# Substitutions in a minibinder against nucleoside deoxyribosyltransferase

Target, nucleoside deoxyribosyltransferase: MKLYVAGPMTGYPRWNFDAFERGASALRSAGFDVVSPAEIDLAEGFDPDAPAELFTREHLIAALRRDFELVLQSDGVALLDGWRHSKGALAERAIARAAGIPARPVALWLADGPTVQEGSNK

Starting binder: EDTLDRAIRTYFNGDLDGLRAIAREARRKGMPAVFQMLVDAFIVAMEDDNLVEAGLPDPDDPQ

The two are predicted to dock like this:
């Protein structure tokens, strides 16, 4: 089961990357496959320690276009703390729900654990 | 300029009327169903943002 991690970034220290890392680590330890936009941002050269003024509107639009596709390709959305106050996370949750993809807080995914799909063995 | 780029920008500017106009234009022009769904989801997300702020106290930002 593949989960997309959604949560607030703008305005958080280091774009909240520590929370994304902790959430992704916890979900992977529970047996989920995880897609994290923070990991993809890092792989593409994003520096969360750089001044926020260097983050452009073009960067925002490109990241969101990528992220919406990742949500639609996921089996679920895992919501980090503070998601209710993130325009990005709210949009990702709304897109998932419109597509029939469950969106739940990380804690609820951890409590229920991964659903075994055909051919998915541990 | 990509129409999706405009919709994203309009969403982040908080312009609900602008999003509704984009949704009507997308339906009128027969744009792809996935694009219409995304714009409608932006509208829902903006309405949910307003509802969360009004309906649930947030100790960090009660606006």
């Amino acid at each position: 089961m593949k989960l997309y991690v959604a949560g607030p970034m703008t305005g958080y220290p280091r774009w909240n990357f520590d929370a994304f890392e902790r959430g992704a680590s916890a979900l992977r330890s529970a047996g989920f496959d995880v897609v994290s936009p923070a990991e993809i941002d890092l792989a593409e050269g994003f520096d969360p320690d750089a001044p926020a003024e260097l983050f452009t509107r073009e960067h925002l639009i490109a990241a969101l276009r990528r992220d919406f596709e990742l949500v639609l390709q996921s089996d679920g959305v895992a919501l980090l703390d503070g998601w209710r106050h993130s325009k990005g996370a709210l949009a990702e949750r709304a897109i998932a729900r419109a597509a029939g993809i469950p969106a739940r807080p990380v804690a609820l995914w951890l409590a229920d654990g991964p659903t075994v799909q055909e051919g998915s063995n541990k | 300029e990509d129409t999706l780029d405009r919709a994203i920008r309009t969403y982040f500017n908080g312009d609900l009327d602008g999003l509704r106009a984009i949704a009507r234009e997308a339906r009128r022009k027969g744009m792809p169903a996935v694009f219409q769904m995304l714009v409608d989801a932006f509208i829902v997300a903006m309405e949910d943002d307003n509802l969360v702020e009004a309906g649930l106290p947030d100790p960090d930002d009660p606006q």

All structures and binding changes came from a model's prediction of each variant's interface, and none was measured.

## 1. Y11D and D58L

Combining Y11D with D58L gave a poorer predicted binder than the starting design, which remained the current lead. In binder helix 1, Y11 had rested against target K87 and A91 and hydrogen-bonded to the K87 backbone, whereas aspartate found no lasting partner. The new loop leucine reached target W83, which D58 had not. Losing the tyrosine probably outweighed that gain, although the two effects were not separated.

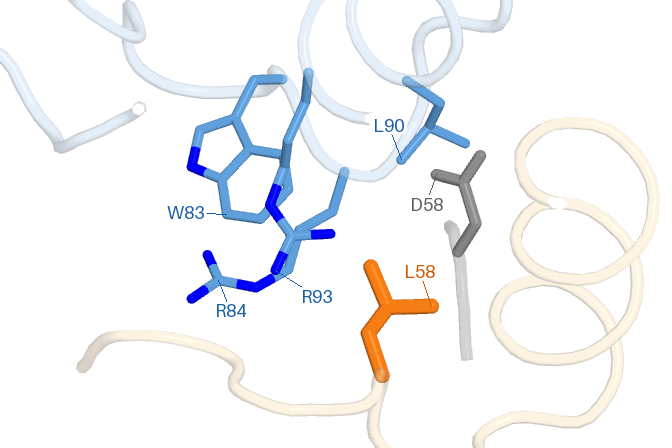
D58L near target W83, R84, L90 and R93, with the old binder laid onto the new pose, the old side chain gray, the new one orange and target residues blue. The close-ups each come from a single predicted structure, whose polar contacts are dashed; the text counts only contacts that most of the models share.

## 2. E53D

E53D left predicted binding essentially unchanged and was not kept. Neither glutamate nor aspartate at this position in binder helix 3 made lasting contact with the target, so shortening the side chain while preserving its charge had little to disturb.

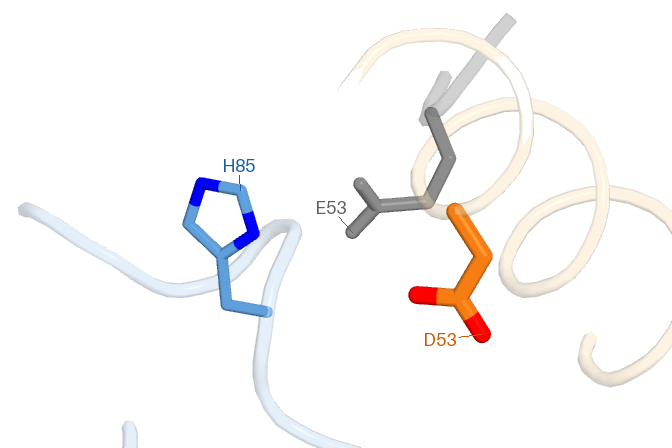
E53D shown with target H85.

## 3. D5P and F12P

D5P and F12P together were predicted to destabilize the complex severely and were discarded. Binder D5 had formed a salt bridge with target R65 and touched I61, while F12 had lain against target L60, L64 and K87. The model could not place this candidate reliably. Proline lacks the backbone amide hydrogen that a helix uses for hydrogen bonding, so the pair may have distorted helix 1 as well as removing those contacts.

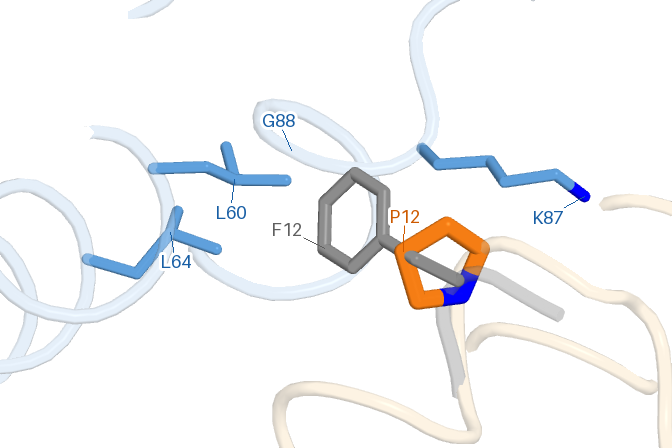
F12P laid onto the earlier design's pose, with target L60, L64, K87 and G88.

## 4. F42V

The F42V candidate came out about level with the current lead in the prediction and did not replace it. From helix 3, F42 had contacted target F68 and A91, and the smaller valine retained only F68. Binder A45 picked up contact with target A91, however, which may have compensated. An aromatic ring appeared unnecessary here.

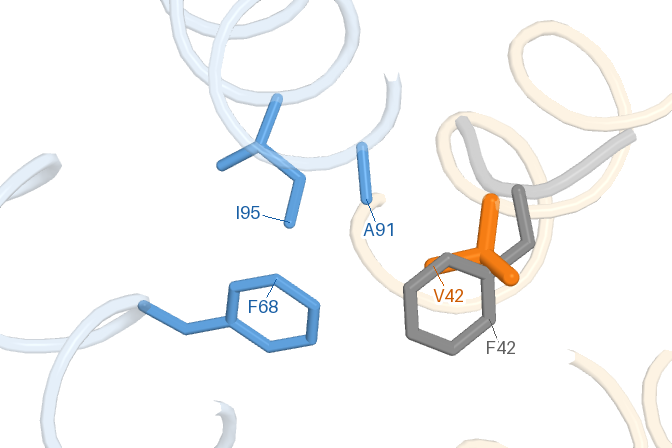
F42V beside target F68, A91 and I95.

## 5. L56Q

With L56Q, the design was about as likely to bind, by the model, and leucine was retained. This loop residue had only grazed target R84. Glutamine made no persistent contact, and binder V52 also lost its contact with R84, suggesting that packing against this arginine contributed little.

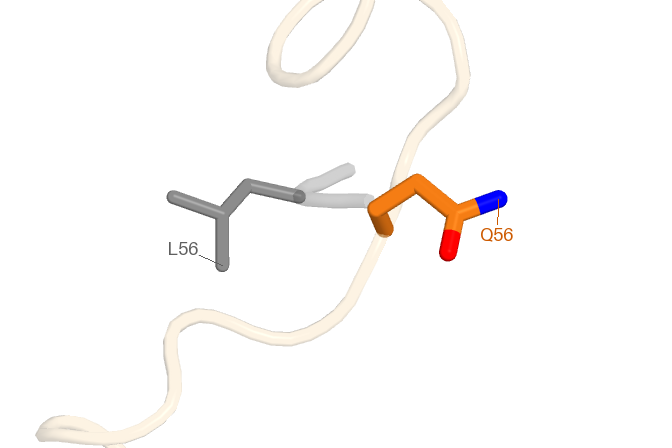
L56Q with the old binder laid onto the new pose and no target residue near enough to draw.

## 6. Y11Q and F12W

Pairing Y11Q with F12W produced a much poorer predicted binder, and neither was carried forward. The original neighbouring rings in helix 1 had together covered target L60, L64, K87 and A91. No dependable arrangement emerged for the new complex. Glutamine would offer less nonpolar surface than tyrosine, and tryptophan might crowd the site, but this candidate could not distinguish those explanations.

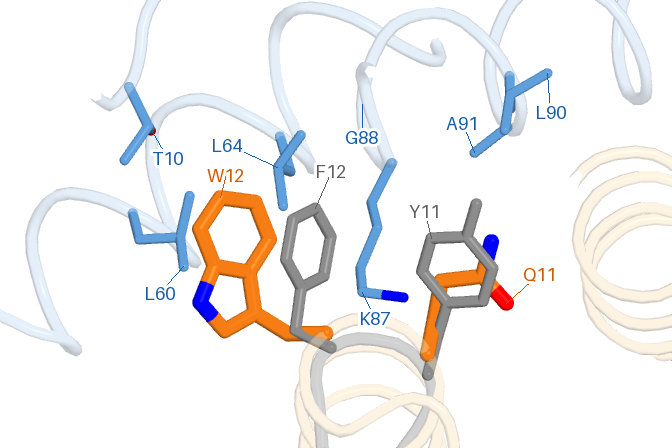
Y11Q and F12W laid onto the earlier design's pose, near target L60, L64, K87 and A91.

## 7. F12T

F12T made no appreciable difference to the predicted stability of the complex and was not adopted. Threonine gave up the ring's packing against target L60, L64 and K87 and instead hydrogen-bonded to target R57. The polar contact may have offset the lost packing, or the phenylalanine may have contributed less than its size suggested.

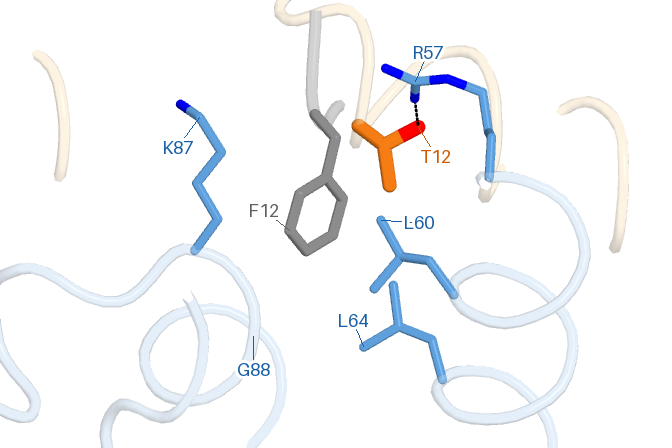
F12T among target R57, L60, L64, K87 and G88.

## 8. A41L and D49Q

The candidate carrying A41L and D49Q came out behind in the prediction, leaving the current lead in place. In helix 3, A41 had fitted against target A94 and I95, while D49 had formed a salt bridge with target K87 and touched L90. The new contacts were too uncertain to interpret. Crowding by leucine, loss of the charge pair, or both could have been responsible.

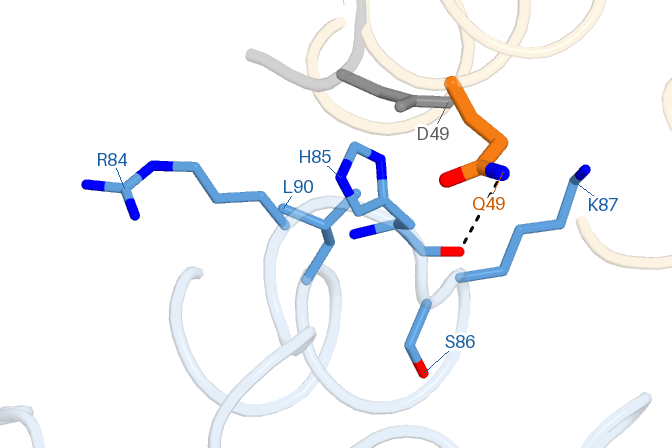
D49Q with target R84, H85, S86, K87 and L90.

## 9. D58I

D58I was predicted to stabilize the complex greatly, and this candidate became the current lead. The loop aspartate had lacked a steady partner, whereas isoleucine settled against target W83. Further contacts appeared between binder F12 and target G88, binder V44 and target A94, and binder A45 and target A91.

A branched hydrocarbon suits the broad face of a tryptophan ring, so isoleucine plausibly anchored the loop. Leucine had reached the same ring in candidate 1, where Y11D may have masked any benefit.

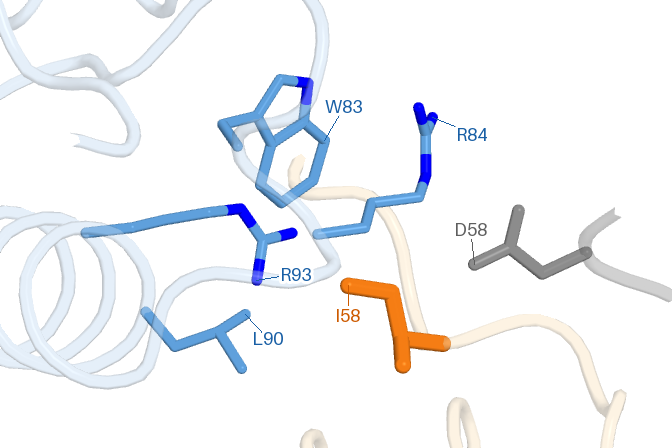
D58I near target W83, R84, L90 and R93, with the old binder laid onto the new pose.

## 10. A45L

A45L made the design far less likely to bind, by the model, and was dropped. The alanine methyl group in helix 3 had sat against target L90 and A91, and with leucine the binder had no reliable placement. The two helices probably approached too closely here to admit a larger side chain, even a hydrophobic one.

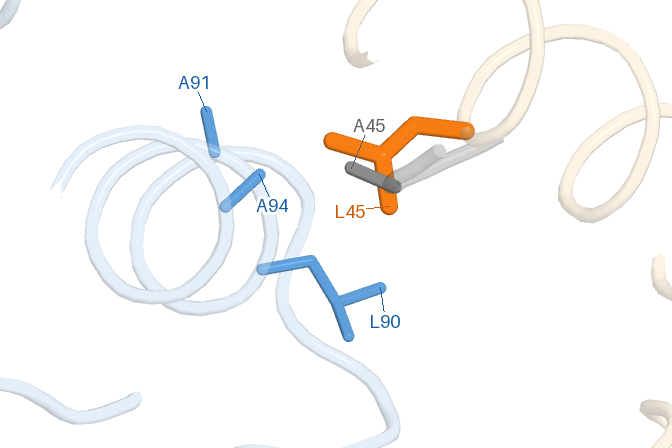
A45L facing target L90, A91 and A94.

## 11. Y11Q

On its own, Y11Q fell far behind the current lead in the prediction, so tyrosine stayed. Glutamine only brushed target K87 and A91 and did not reproduce the hydrogen bond to the K87 backbone. Binder F12 also shifted from target K87 and G88 toward L60, and binder D2 lost its salt bridge with target R65.

Tyrosine's combination of a flat packing surface and a hydroxyl group appeared important. This loss could also have accounted for candidate 6, leaving the effect of F12W unresolved.

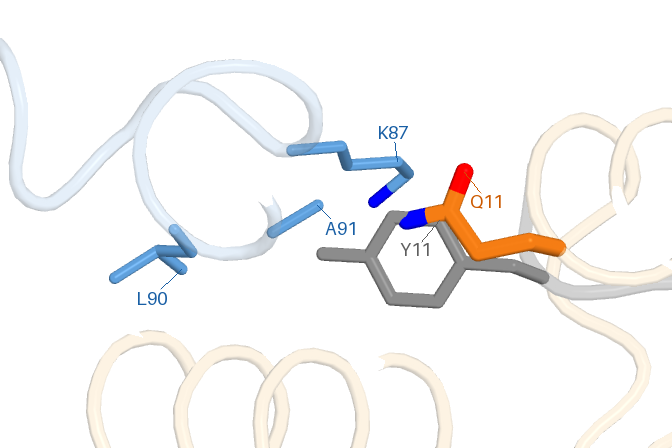
Y11Q next to target K87, L90 and A91.

## 12. V34M and D60W

V34M with D60W gave a comparable predicted binder, and both were set aside. In helix 3, the longer methionine reached target L72, which valine had scarcely met. In the loop, D60 had only skimmed target R93 and R97, while tryptophan lay against R97 and hydrogen-bonded through its backbone to R93. The added contacts did not explain the lack of improvement.

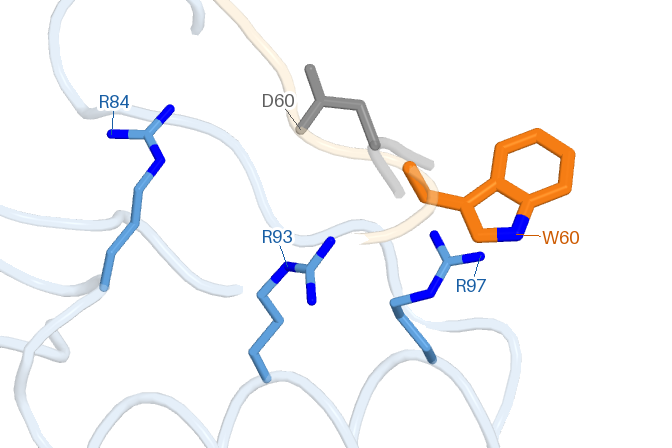
D60W with target R84, R93 and R97.

## 13. F42L and M46Q

F42L and M46Q together yielded a better predicted binder, and both joined D58I in the current lead. Within helix 3, leucine touched target F68 and A91 more lightly than phenylalanine had. Glutamine formed a hydrogen bond with target K87, where methionine had made only glancing contact. Binder Y11 also gained a backbone hydrogen bond to K87, and binder I8 gained packing against target L64 and R65.

An amide offers lysine a better polar partner than methionine does, and the smaller leucine may have let helix 1 settle closer. Neither substitution was tested alone, so the gain belonged to the pair.

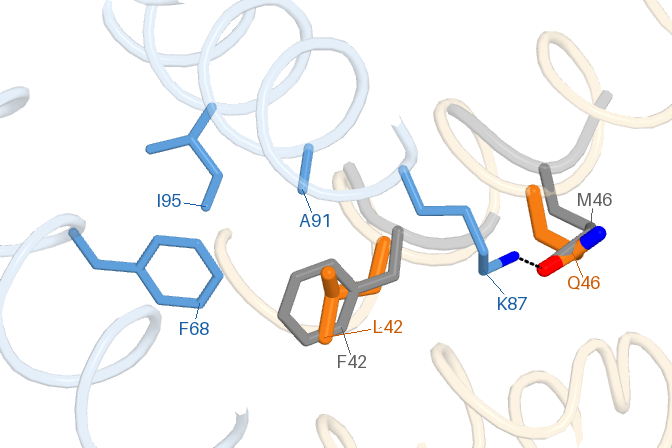
F42L and M46Q alongside target F68, K87, A91 and I95.

## 14. F12L

F12L came out ahead in the prediction and was incorporated into the current lead. Phenylalanine had contacted target R57, L60, I61, L64 and K87, and leucine kept R57, L60 and L64. The narrower set of contacts did not itself explain the gain. Leucine may have fitted more easily than the rigid ring while preserving the hydrophobic packing that threonine had surrendered in an earlier background.

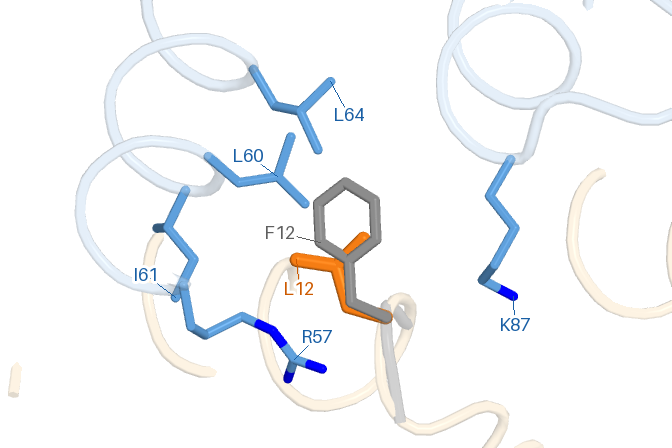
F12L among target R57, L60, I61, L64 and K87.

## 15. L38I and P62V

The combination of L38I and P62V was predicted neither to stabilize nor to destabilize the complex appreciably, and it was not retained. In helix 3, L38 had rested on target I95, whereas isoleucine only grazed F68, L72 and I95. In the loop, valine exchanged proline's packing against target W83 and P105 for a faint contact with A103. These losses were tolerated, perhaps because binder I58 still held the loop against W83.

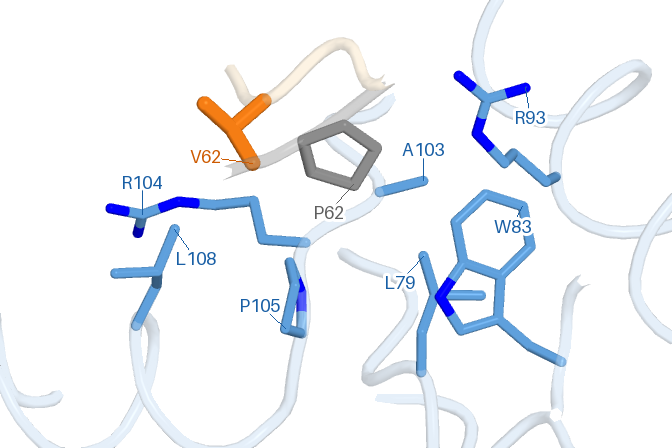
P62V with nearby target residues, including W83, R93, A103 and P105.

## 16. D60Q

D60Q left the design about as likely to bind, by the model, and the current lead stood. In that lead, the loop aspartate lay against target R97, formed a salt bridge with it, and made a backbone hydrogen bond to target R93. Glutamine hardly engaged either arginine, and binder D61 lost its contacts with target W83 and R84. As with D60W, the charge seemed dispensable, possibly because water competes for such loop interactions.

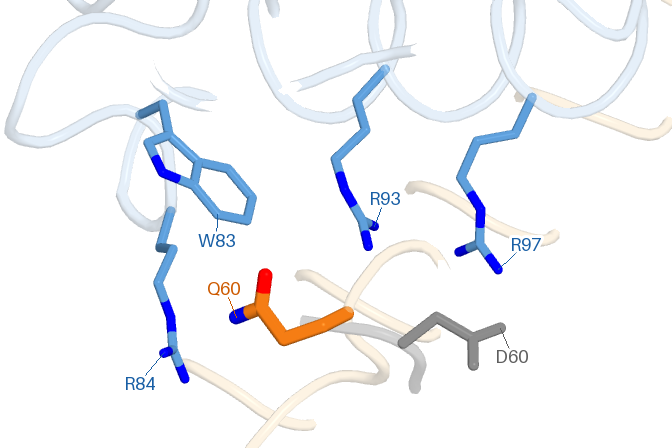
D60Q near target W83, R84, R93 and R97.

## 17. D5S

The prediction for D5S roughly matched that for the current lead, and aspartate was kept. In helix 1, D5 had touched target I61 and formed a salt bridge with target R65. Serine hydrogen-bonded to R65 instead, which may have been an adequate replacement. Binder E1 also came close to the like-charged target E58, without an evident net penalty.

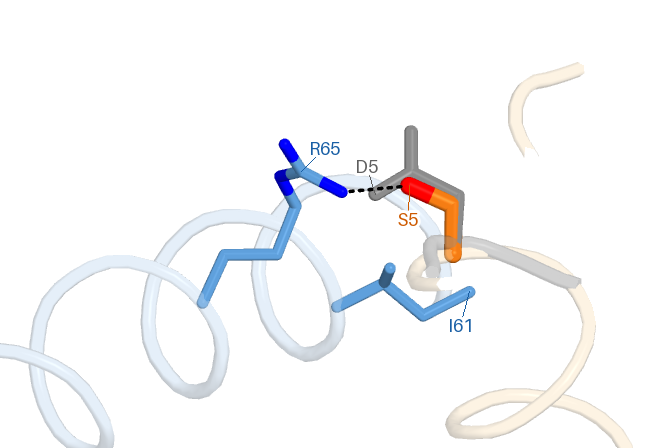
D5S beside target I61 and R65.

## 18. L12S and A45I

L12S with A45I was predicted to destabilize the complex substantially, and the pair was rejected. Binder L12 had covered target R57, L60 and L64, and binder A45 had fitted against target L90 and A91. The model gave no trustworthy placement for the candidate. Because F12T had been tolerated and A45L had not, crowding at position 45 was the likelier cause, although serine may have added to the loss.

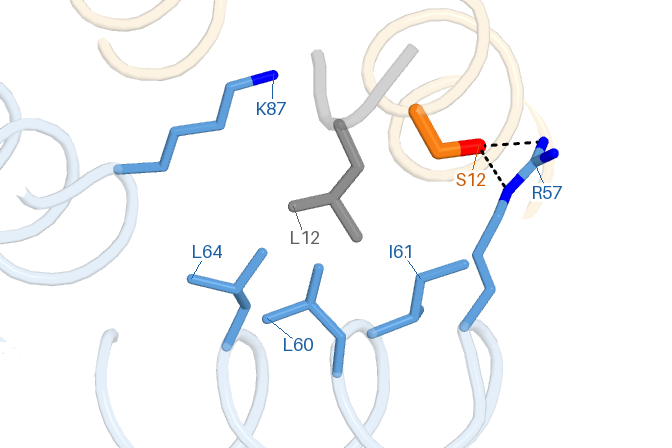
L12S with target R57, L60, I61, L64 and K87.

## 19. L38I

L38I alone was neither a better nor a poorer predicted binder to any notable degree and was not carried forward. As in candidate 15, packing against target I95 gave way to light contact with F68, L72 and I95, and binder V44 moved off target A94. This part of helix 3 apparently accepted either branching pattern.

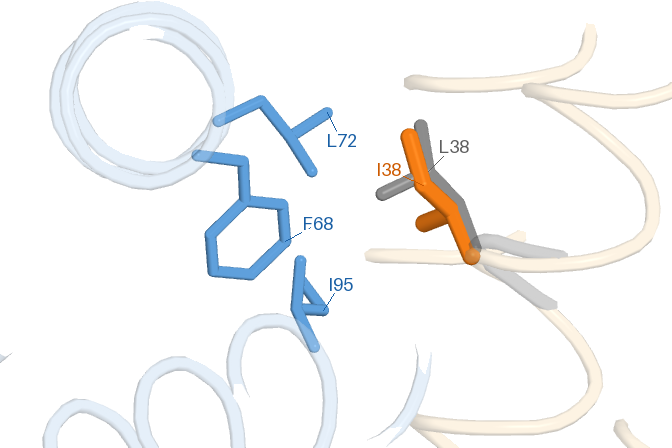
L38I facing target F68, L72 and I95.

## Final design and what the predictions favored

Candidate 14 was the best overall. It carried F12L, F42L, M46Q and D58I and was a far better predicted binder than the starting design, with a confidently modelled interface.

Final binder: EDTLDRAIRTYLNGDLDGLRAIAREARRKGMPAVFQMLVDALIVAQEDDNLVEAGLPIPDDPQ

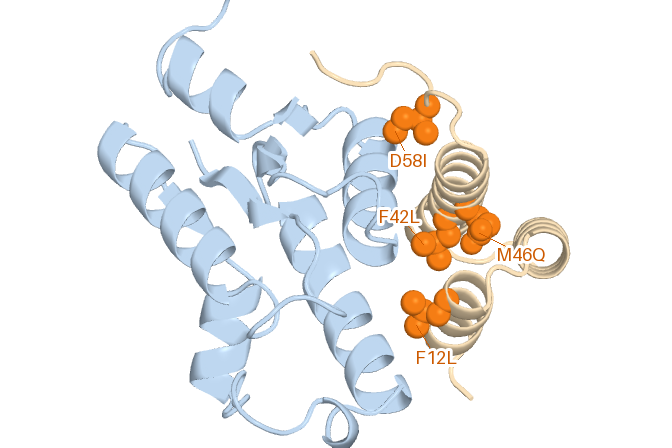
The whole final complex, with the target pale blue, the binder pale orange and side chains that differ from the start as orange spheres.

The predictions favored a binder that laid two helices across the target's nonpolar surface and placed a hydrophobic loop residue on target W83. Isoleucine at binder position 58 filled that role and gave the largest predicted gain. In helix 1, the preferred residues were tyrosine at 11, against target K87 and A91, and leucine at 12, against target R57, L60 and L64. Binder I8 also lay across target I61, L64 and F68 but was never varied.

In helix 3, the model favored a small alanine at 45, against target L90 and A91, and the pairing of leucine at 42, on target F68, with glutamine at 46, hydrogen-bonded to target K87. Keeping a small residue at 41 and an acidic one at 49 was supported only by their joint replacement. Acidic binder residues complemented the surrounding target arginines, although the salt bridges from positions 5 and 60 were individually dispensable.

The changes to avoid, by these predictions, were replacing Y11 with a smaller polar residue, adding bulk at position 45 and, on the evidence of one double substitution, introducing prolines into helix 1.